# Mutating a minibinder against a Paenibacillaceae ester cyclase

The target is an ester cyclase from Paenibacillaceae.

Target sequence: MELEYLEAFPDKRYTVEEMIAQGEKVLVRMTVKGTHTGTFFGTAPTGNSIDVTLYRQYRVVDGKITEHRGWIDMVTMWHQLQAG

Starting binder sequence: GSVKFSKKEALKLAALLKKNAKKYPPGSEPAAILGPAAKEIRRRASKIGDDGEVSIAKAALRLLLILVKEANQ

Co-folded model of the target and the binder:
């Protein structure tokens, strides 16, 4: 679900900056970079680059990822898309 | 909780993670998790003697091993 809107950036690439684990959960702080070449919330491709923070949280139970969530810095991303 | 690894075990784990990171597209989320984890584990292992240990959180280890398993599917 959270990754769906990143389809607007098909060349997206992740860099892990930090990983913290507690209990069954792993929280990963990432930088996401990409080029706006797909439609993003109705906004036509701008060709602008994004460089934003994404947090991913995984819950791991019985050798499986049973849940994963993402939180992205949408405000910064939106500003980057408007900069062009 | 955590799992403790000897120097030799930690180096074997790091090699496994590095090998499988390369099976994913460069820059992909799994590659970005596995690659740096392998490097950090190897770095820690290089700083201990044969009687030392590297400690890895259980949830982190499980995530890494799931990504390794998925790299071979």

All structures and binding changes here come from computational modelling, and none has been measured.

## Variant 1: Glu29Asp

Glu29, in the binder's second helix, lies against target Tyr14, Met30 and Arg56, forming a salt bridge with Arg56 and a hydrogen bond to target Tyr58. Predicted affinity for the Glu29Asp variant falls far below that of the starting design.

The model cannot place this binder reliably. Aspartate keeps the charge but is one methylene shorter, so the carboxylate probably falls short of its partners.

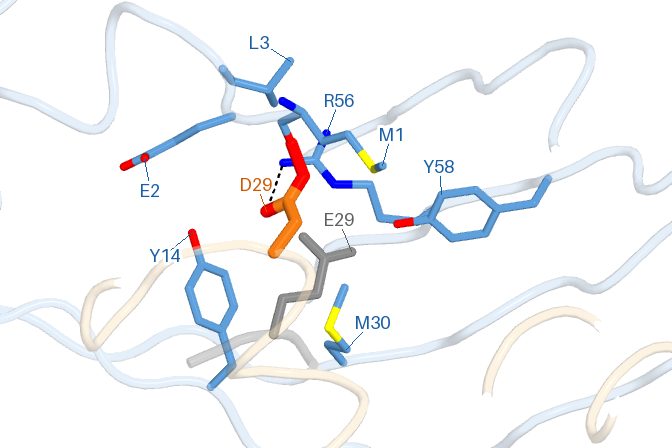
Glu29Asp, with the old side chain in gray, the new one in orange, and target residues including Tyr14, Met30, Arg56 and Tyr58 in blue. These views use one predicted model apiece and draw its polar contacts as dashes; the text counts only contacts that most of the models share.

## Variant 2: Ser2Glu

Ser2, in the binder's first strand, has no consistent contact with the target. The complex bearing Ser2Glu is likely about as tight as the starting one, so the mutation is not kept.

Glu2 finds no lasting partner either, which may explain the indifference. Binder Glu29 loses its close packing against target Arg56, at no apparent cost.

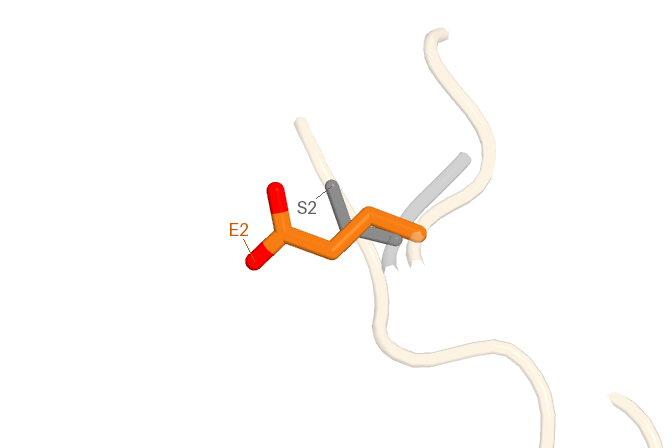
Ser2Glu, with no target residue near enough to draw.

## Variant 3: Glu29Asp and Arg62Ala

This pairs a shortening of Glu29, the partner of target Arg56, with a trim of Arg62, which rests on target Val60 from the binder's third helix. The result is likely a far looser binder than the starting design.

No dependable complex emerges. Glu29Asp alone already causes a large predicted loss, so this says little about Arg62Ala.

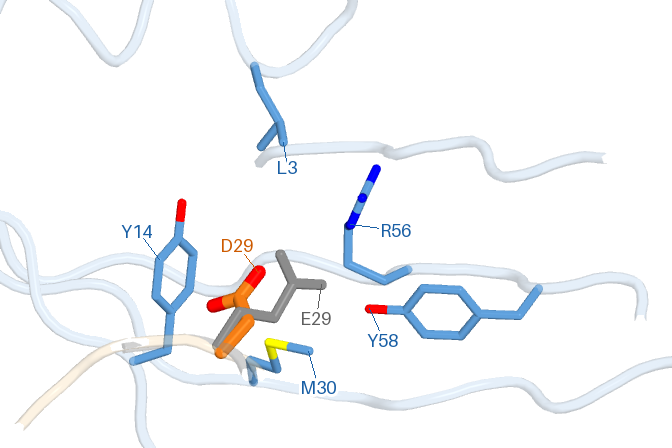
Glu29Asp overlaid on the earlier design's pose, near target Tyr14, Met30, Arg56 and Tyr58.

## Variant 4: Gly27Tyr and Glu29Asp

Binder Gly27 sits in a loop and makes a backbone-to-backbone hydrogen bond with target Tyr14, which binder Glu29 also touches. With both mutations in place, predicted binding is much weaker than for the starting design.

The binder's position is uncertain. Tyrosine could restrict a loop that needs glycine's flexibility, but Glu29Asp is enough to account for the loss.

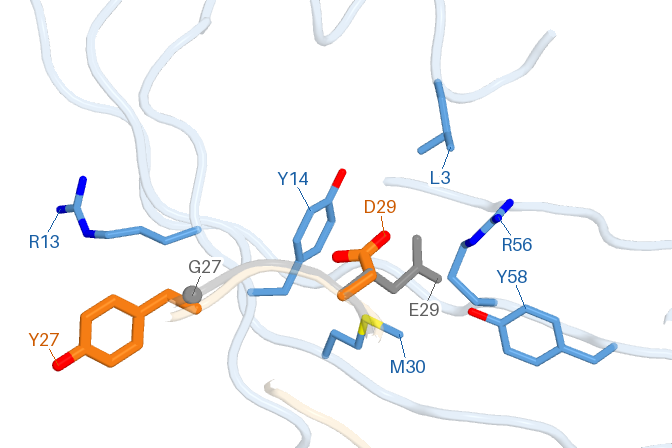
Gly27Tyr and Glu29Asp overlaid on the earlier design's pose, near target Arg13, Tyr14 and Arg56.

## Variant 5: Ala32Phe

Ala32, in the binder's second helix, sits against target Tyr14. The Ala32Phe binder is predicted to bind far more weakly than the starting design.

The model settles on no convincing arrangement. A plausible reading is that the helix lies too close to the target here to admit a ring.

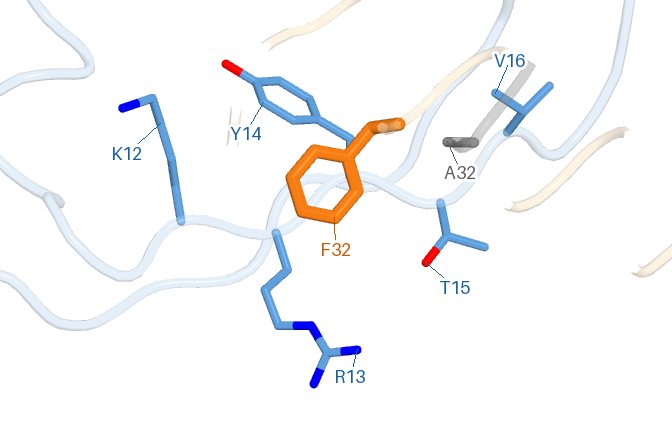
Ala32Phe beside target Arg13, Tyr14, Thr15 and Val16.

## Variant 6: Ala32Ser

This adds a hydroxyl to the same binder alanine next to target Tyr14. Predicted affinity goes down relative to the starting design.

Ser32 still touches Tyr14, so the contacts alone don't explain the drop. Partly burying a hydroxyl may be costly, and serine also favors helices less than alanine does.

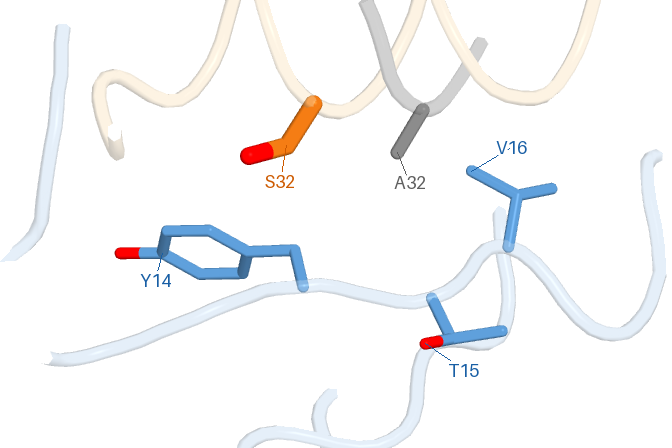
Ala32Ser beside target Tyr14, Thr15 and Val16.

## Variant 7: Ala59Glu

Ala59, in the binder's third helix, contacts target Glu24. The complex bearing Ala59Glu is likely much looser than the starting one.

There is no trustworthy structure to inspect. The longer side chain may crowd a close approach, and its negative charge may also repel Glu24.

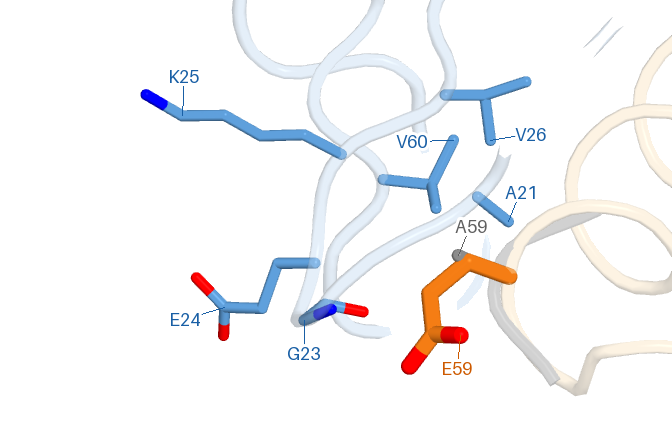
Ala59Glu near target Gly23, Glu24, Lys25 and Val26.

## Variant 8: Ala32Trp

Here the largest side chain replaces the binder alanine facing target Tyr14. The model rates this binder far below the starting design.

As with phenylalanine, it finds no reliable placement. Together, the three substitutions suggest that position 32 needs something both small and nonpolar.

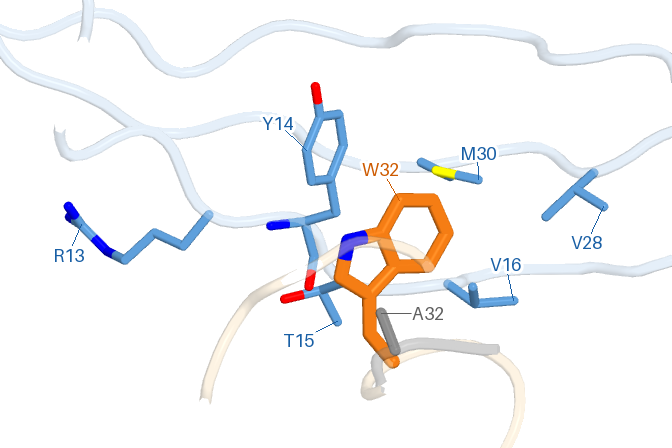
Ala32Trp overlaid on the earlier design's pose, near target Tyr14, Val16, Val28 and Met30.

## Variant 9: Glu29Gln

Glutamine keeps the length of binder Glu29 but removes the charge that pairs with target Arg56. With Glu29Gln in place, modelled binding is weaker than for the starting design.

Gln29 still touches target Tyr14 and Met30 and gains a hydrogen bond to Tyr14, but the links to target Arg56 and Tyr58 disappear. Binder Ile33 also loses contact with target Met30 and Tyr58. Length apparently preserves part of the fit, while the new hydrogen bond seems a poor substitute for the salt bridge.

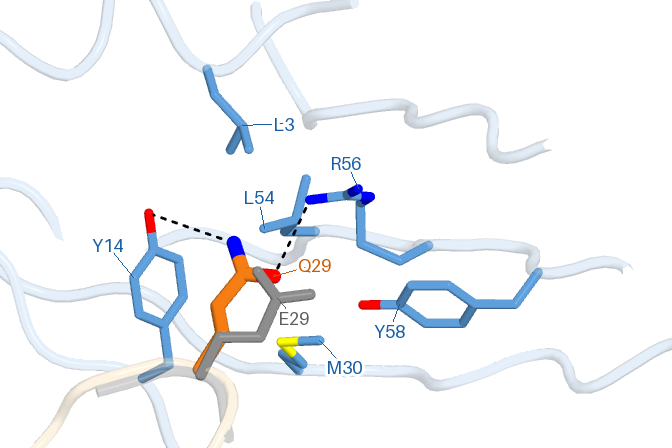
Glu29Gln among target Tyr14, Met30, Arg56 and Tyr58.

## Variant 10: Glu29Gly

This deletes the binder side chain that reaches target Tyr14, Met30, Arg56 and Tyr58. The variant is expected to bind much more weakly than the starting design.

Its docking is unresolved. Glycine offers neither reach nor charge and can destabilize a helix, all of which may contribute.

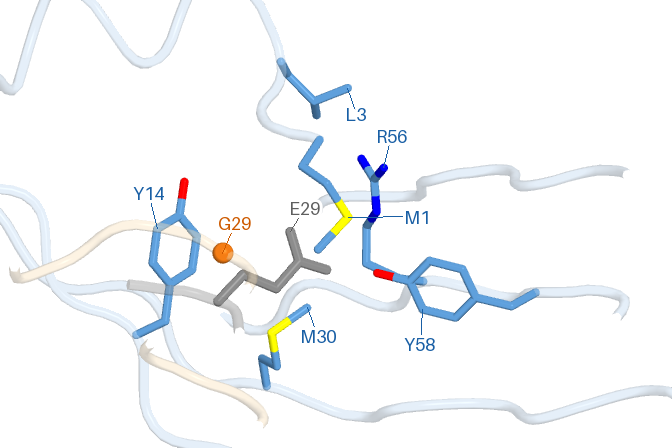
Glu29Gly near target Tyr14, Met30, Arg56 and Tyr58.

## Variant 11: Glu29Asp and Leu63Gly

Besides shortening the acid facing target Arg56, this removes the side chain of Leu63, which nestles against target Val26, Tyr58 and Ile65 from the binder's third helix. Predicted affinity drops sharply from the starting level.

No credible binding mode appears. Losing leucine's hydrophobic contacts could well hurt, but that cannot be separated from the effect of Glu29Asp.

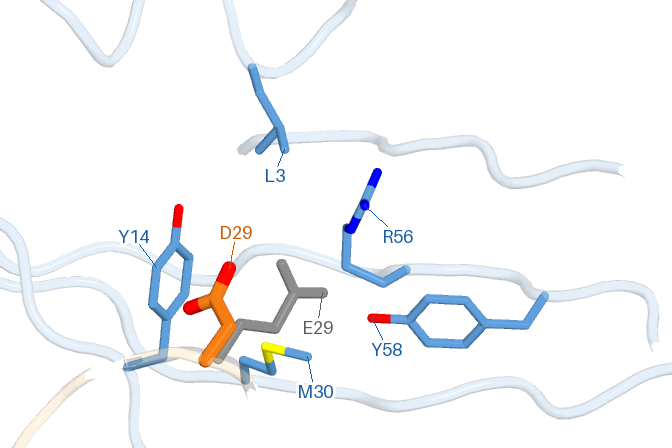
Glu29Asp overlaid on the earlier design's pose, with target Leu3, Tyr14, Arg56 and Tyr58.

## Variant 12: Glu29Asp and Ile33Phe

Binder Ile33 lies one helical turn from Glu29, and both contact target Met30 and Tyr58. The complex with both mutations is likely far looser than the starting one.

The geometry is again uncertain. Whatever the ring does by itself, it does not appear to compensate for Glu29Asp.

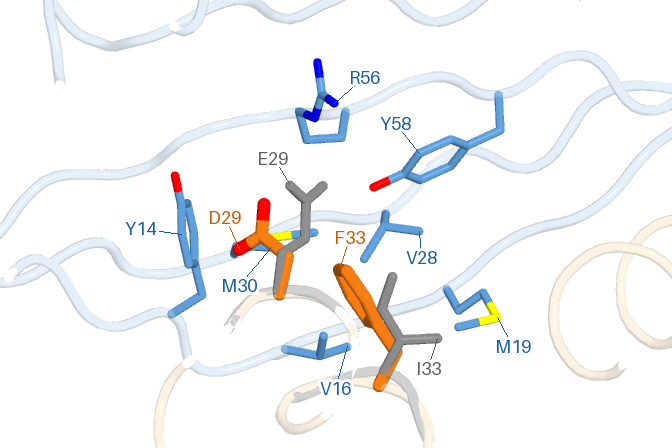
Glu29Asp and Ile33Phe overlaid on the earlier design's pose, near target Val16, Met19, Met30, Arg56 and Tyr58.

## Variant 13: Ile33Leu and Ala59Trp

Binder Ile33 touches target Met30 and Tyr58, while binder Ala59 meets target Glu24. This variant comes out as a much weaker predicted binder than the starting design.

The model gives no firm placement. Crowding by tryptophan seems a likelier cause than the conservative leucine swap, though neither is tested alone.

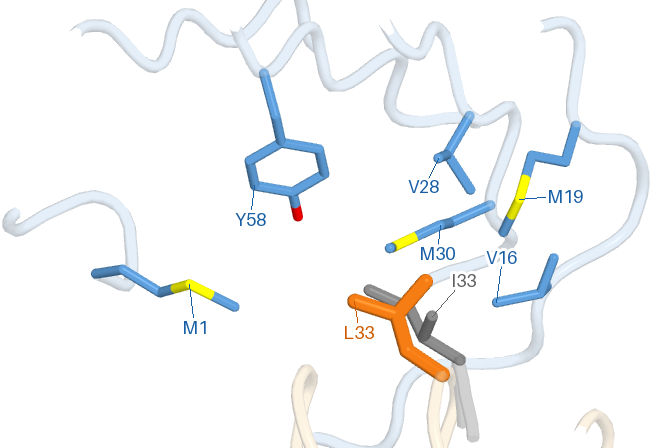
Ile33Leu near target Val16, Met19, Val28, Met30 and Tyr58.

## Variant 14: Ala57Ile and Leu63Tyr

Ala57, in the binder's second strand, only grazes target Ala21, and binder Leu63 rests on target Val26, Tyr58 and Ile65. With both mutations in place, computed binding is weaker than for the starting design.

Ile57 now makes fuller contact with Ala21, and Tyr63 keeps leucine's partners while adding target Met19. However, binder Ile33 loses target Met30 and Tyr58, and binder Glu29 loses its packing against target Arg56. The added bulk may lever the second helix away, trading contacts in one place for contacts in another.

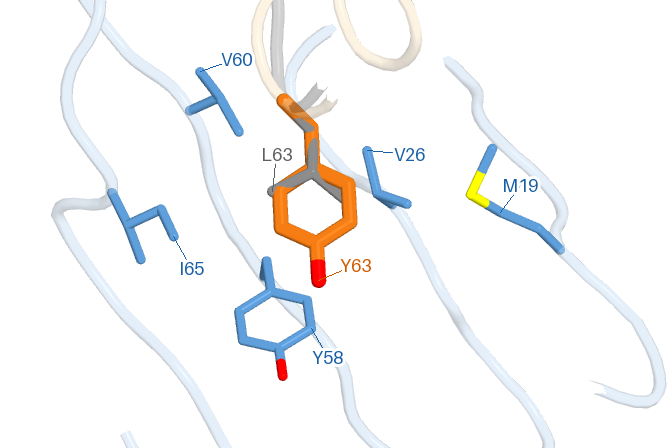
Leu63Tyr among target Met19, Val26, Tyr58, Val60 and Ile65.

## Variant 15: Arg62Ala

Binder Arg62, which leans on target Val60, is now changed alone. This binder is predicted to bind more strongly than the starting design, so Arg62Ala is carried forward in the best design so far.

Ala62 keeps the Val60 contact, although binder Glu29 loses its packing against target Arg56. A methyl group probably suits valine better than a long, flexible, charged side chain does. In variant 3, Glu29Asp apparently masks this benefit.

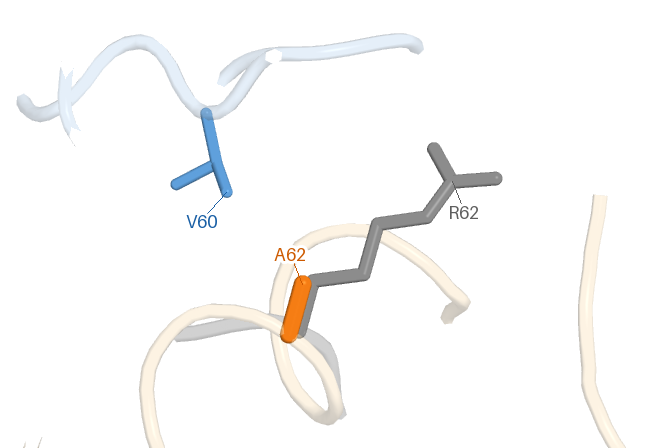
Arg62Ala beside target Val60.

## Variant 16: Ser2Glu

Binder Ser2, still without a regular target partner, is mutated on the Arg62Ala background. Predicted affinity stays about the same, and the mutation is not kept.

Glu2 again forms no persistent contact, consistent with a position outside the interface.

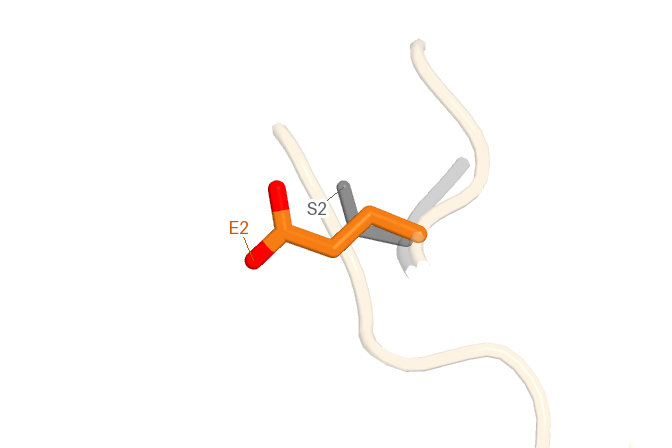
Ser2Glu, with no target residue within drawing distance.

## Variant 17: Ile66Glu

Ile66, in the binder's third helix, lies along target Gly63, Lys64 and Ile65. The complex bearing Ile66Glu is likely far looser than with the best design so far.

The binder can no longer be positioned with confidence. A nearby lysine might seem to invite glutamate, but this contact probably depends on isoleucine's nonpolar surface.

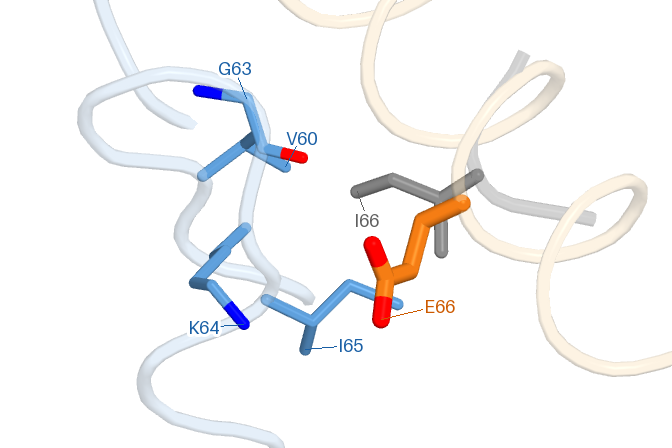
Ile66Glu near target Val60, Gly63, Lys64 and Ile65.

## Variant 18: Ile33Met and Pro36Tyr

Both sites are in the binder's second helix, where Ile33 touches target Met30 and Tyr58 and Pro36 has no stable target contact. The result is likely a far tighter binder than the best design so far, and both mutations join Arg62Ala.

Met33 keeps isoleucine's partners and adds target Val16, Met19 and Val28. Tyr36 lies along target Val16, Glu17, Glu18 and Met19. Flexible, unbranched methionine plausibly reaches further across this hydrophobic patch, while the ring covers more of the strand. Removing proline may also steady the helix. Neither mutation is tested alone, so the credit belongs to the pair.

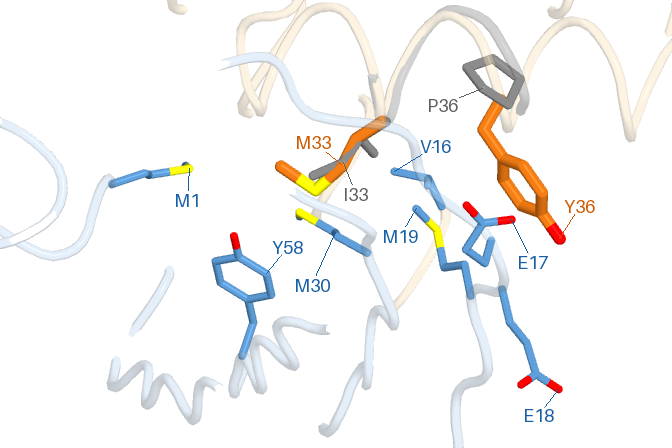
Ile33Met and Pro36Tyr with target Val16, Glu17, Glu18, Met19, Met30 and Tyr58.

## Variant 19: Met33Phe and Ala59Asp

Binder Met33 touches target Val16, Met19, Val28, Met30 and Tyr58, and binder Ala59 touches target Glu24. With both mutations in place, predicted binding is much weaker than for the best design so far, so neither is kept.

Phe33 and Asp59 retain the same partners, so the contacts don't explain the loss. Aspartate may crowd or repel Glu24, the rigid ring may fit less well than methionine, or both.

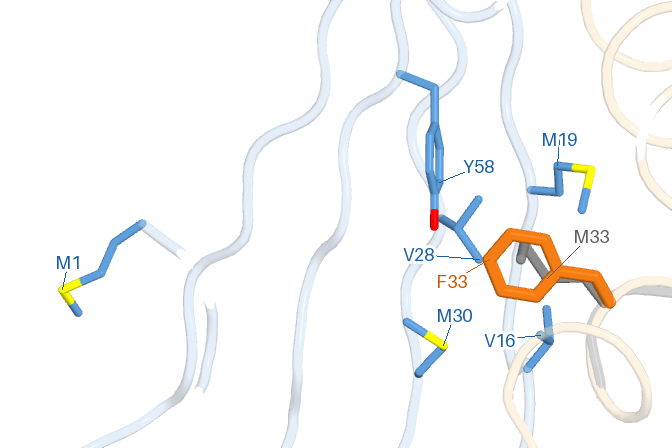
Met33Phe among target Val16, Met19, Val28, Met30 and Tyr58.

## The resulting design: Ile33Met, Pro36Tyr and Arg62Ala

Variant 18 is the overall best, with a confidently modelled interface and far stronger predicted binding than the starting design.

Final binder sequence: GSVKFSKKEALKLAALLKKNAKKYPPGSEPAAMLGYAAKEIRRRASKIGDDGEVSIAKAALALLLILVKEANQ

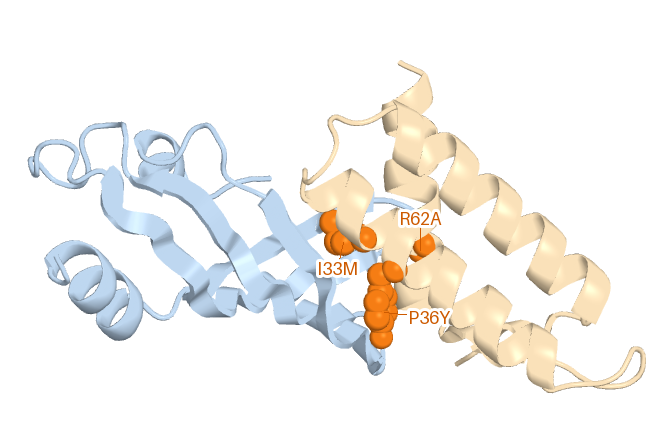
The whole final complex, with the target in pale blue, the binder in pale orange, and the side chains from Ile33Met, Pro36Tyr and Arg62Ala as orange spheres.

## What this target wants from a binder

In the binder's second helix, the predictions favor glutamate at 29, with both the reach and the charge to pair with target Arg56. They favor alanine at 32 against target Tyr14, whose backbone also bonds to binder Gly27. Methionine at 33 and tyrosine at 36 together extend coverage around target Val16 and Met19.

In the third helix, they favor a nonpolar face: small alanines at 59 and 62 against target Glu24 and Val60, and the larger Leu63 and Ile66 around target Ile65. Binder Leu67 also touches target Met1 in the final model. Gly27 and Leu63 are never mutated alone and Leu67 is never mutated, so their requirements are less certain.

The predictions argue against shortening or neutralizing binder Glu29, putting a ring or hydroxyl at 32, and placing an acid at 59 or 66. Extra bulk at 59 or 63 is also suspect, though that evidence comes mostly from paired mutations.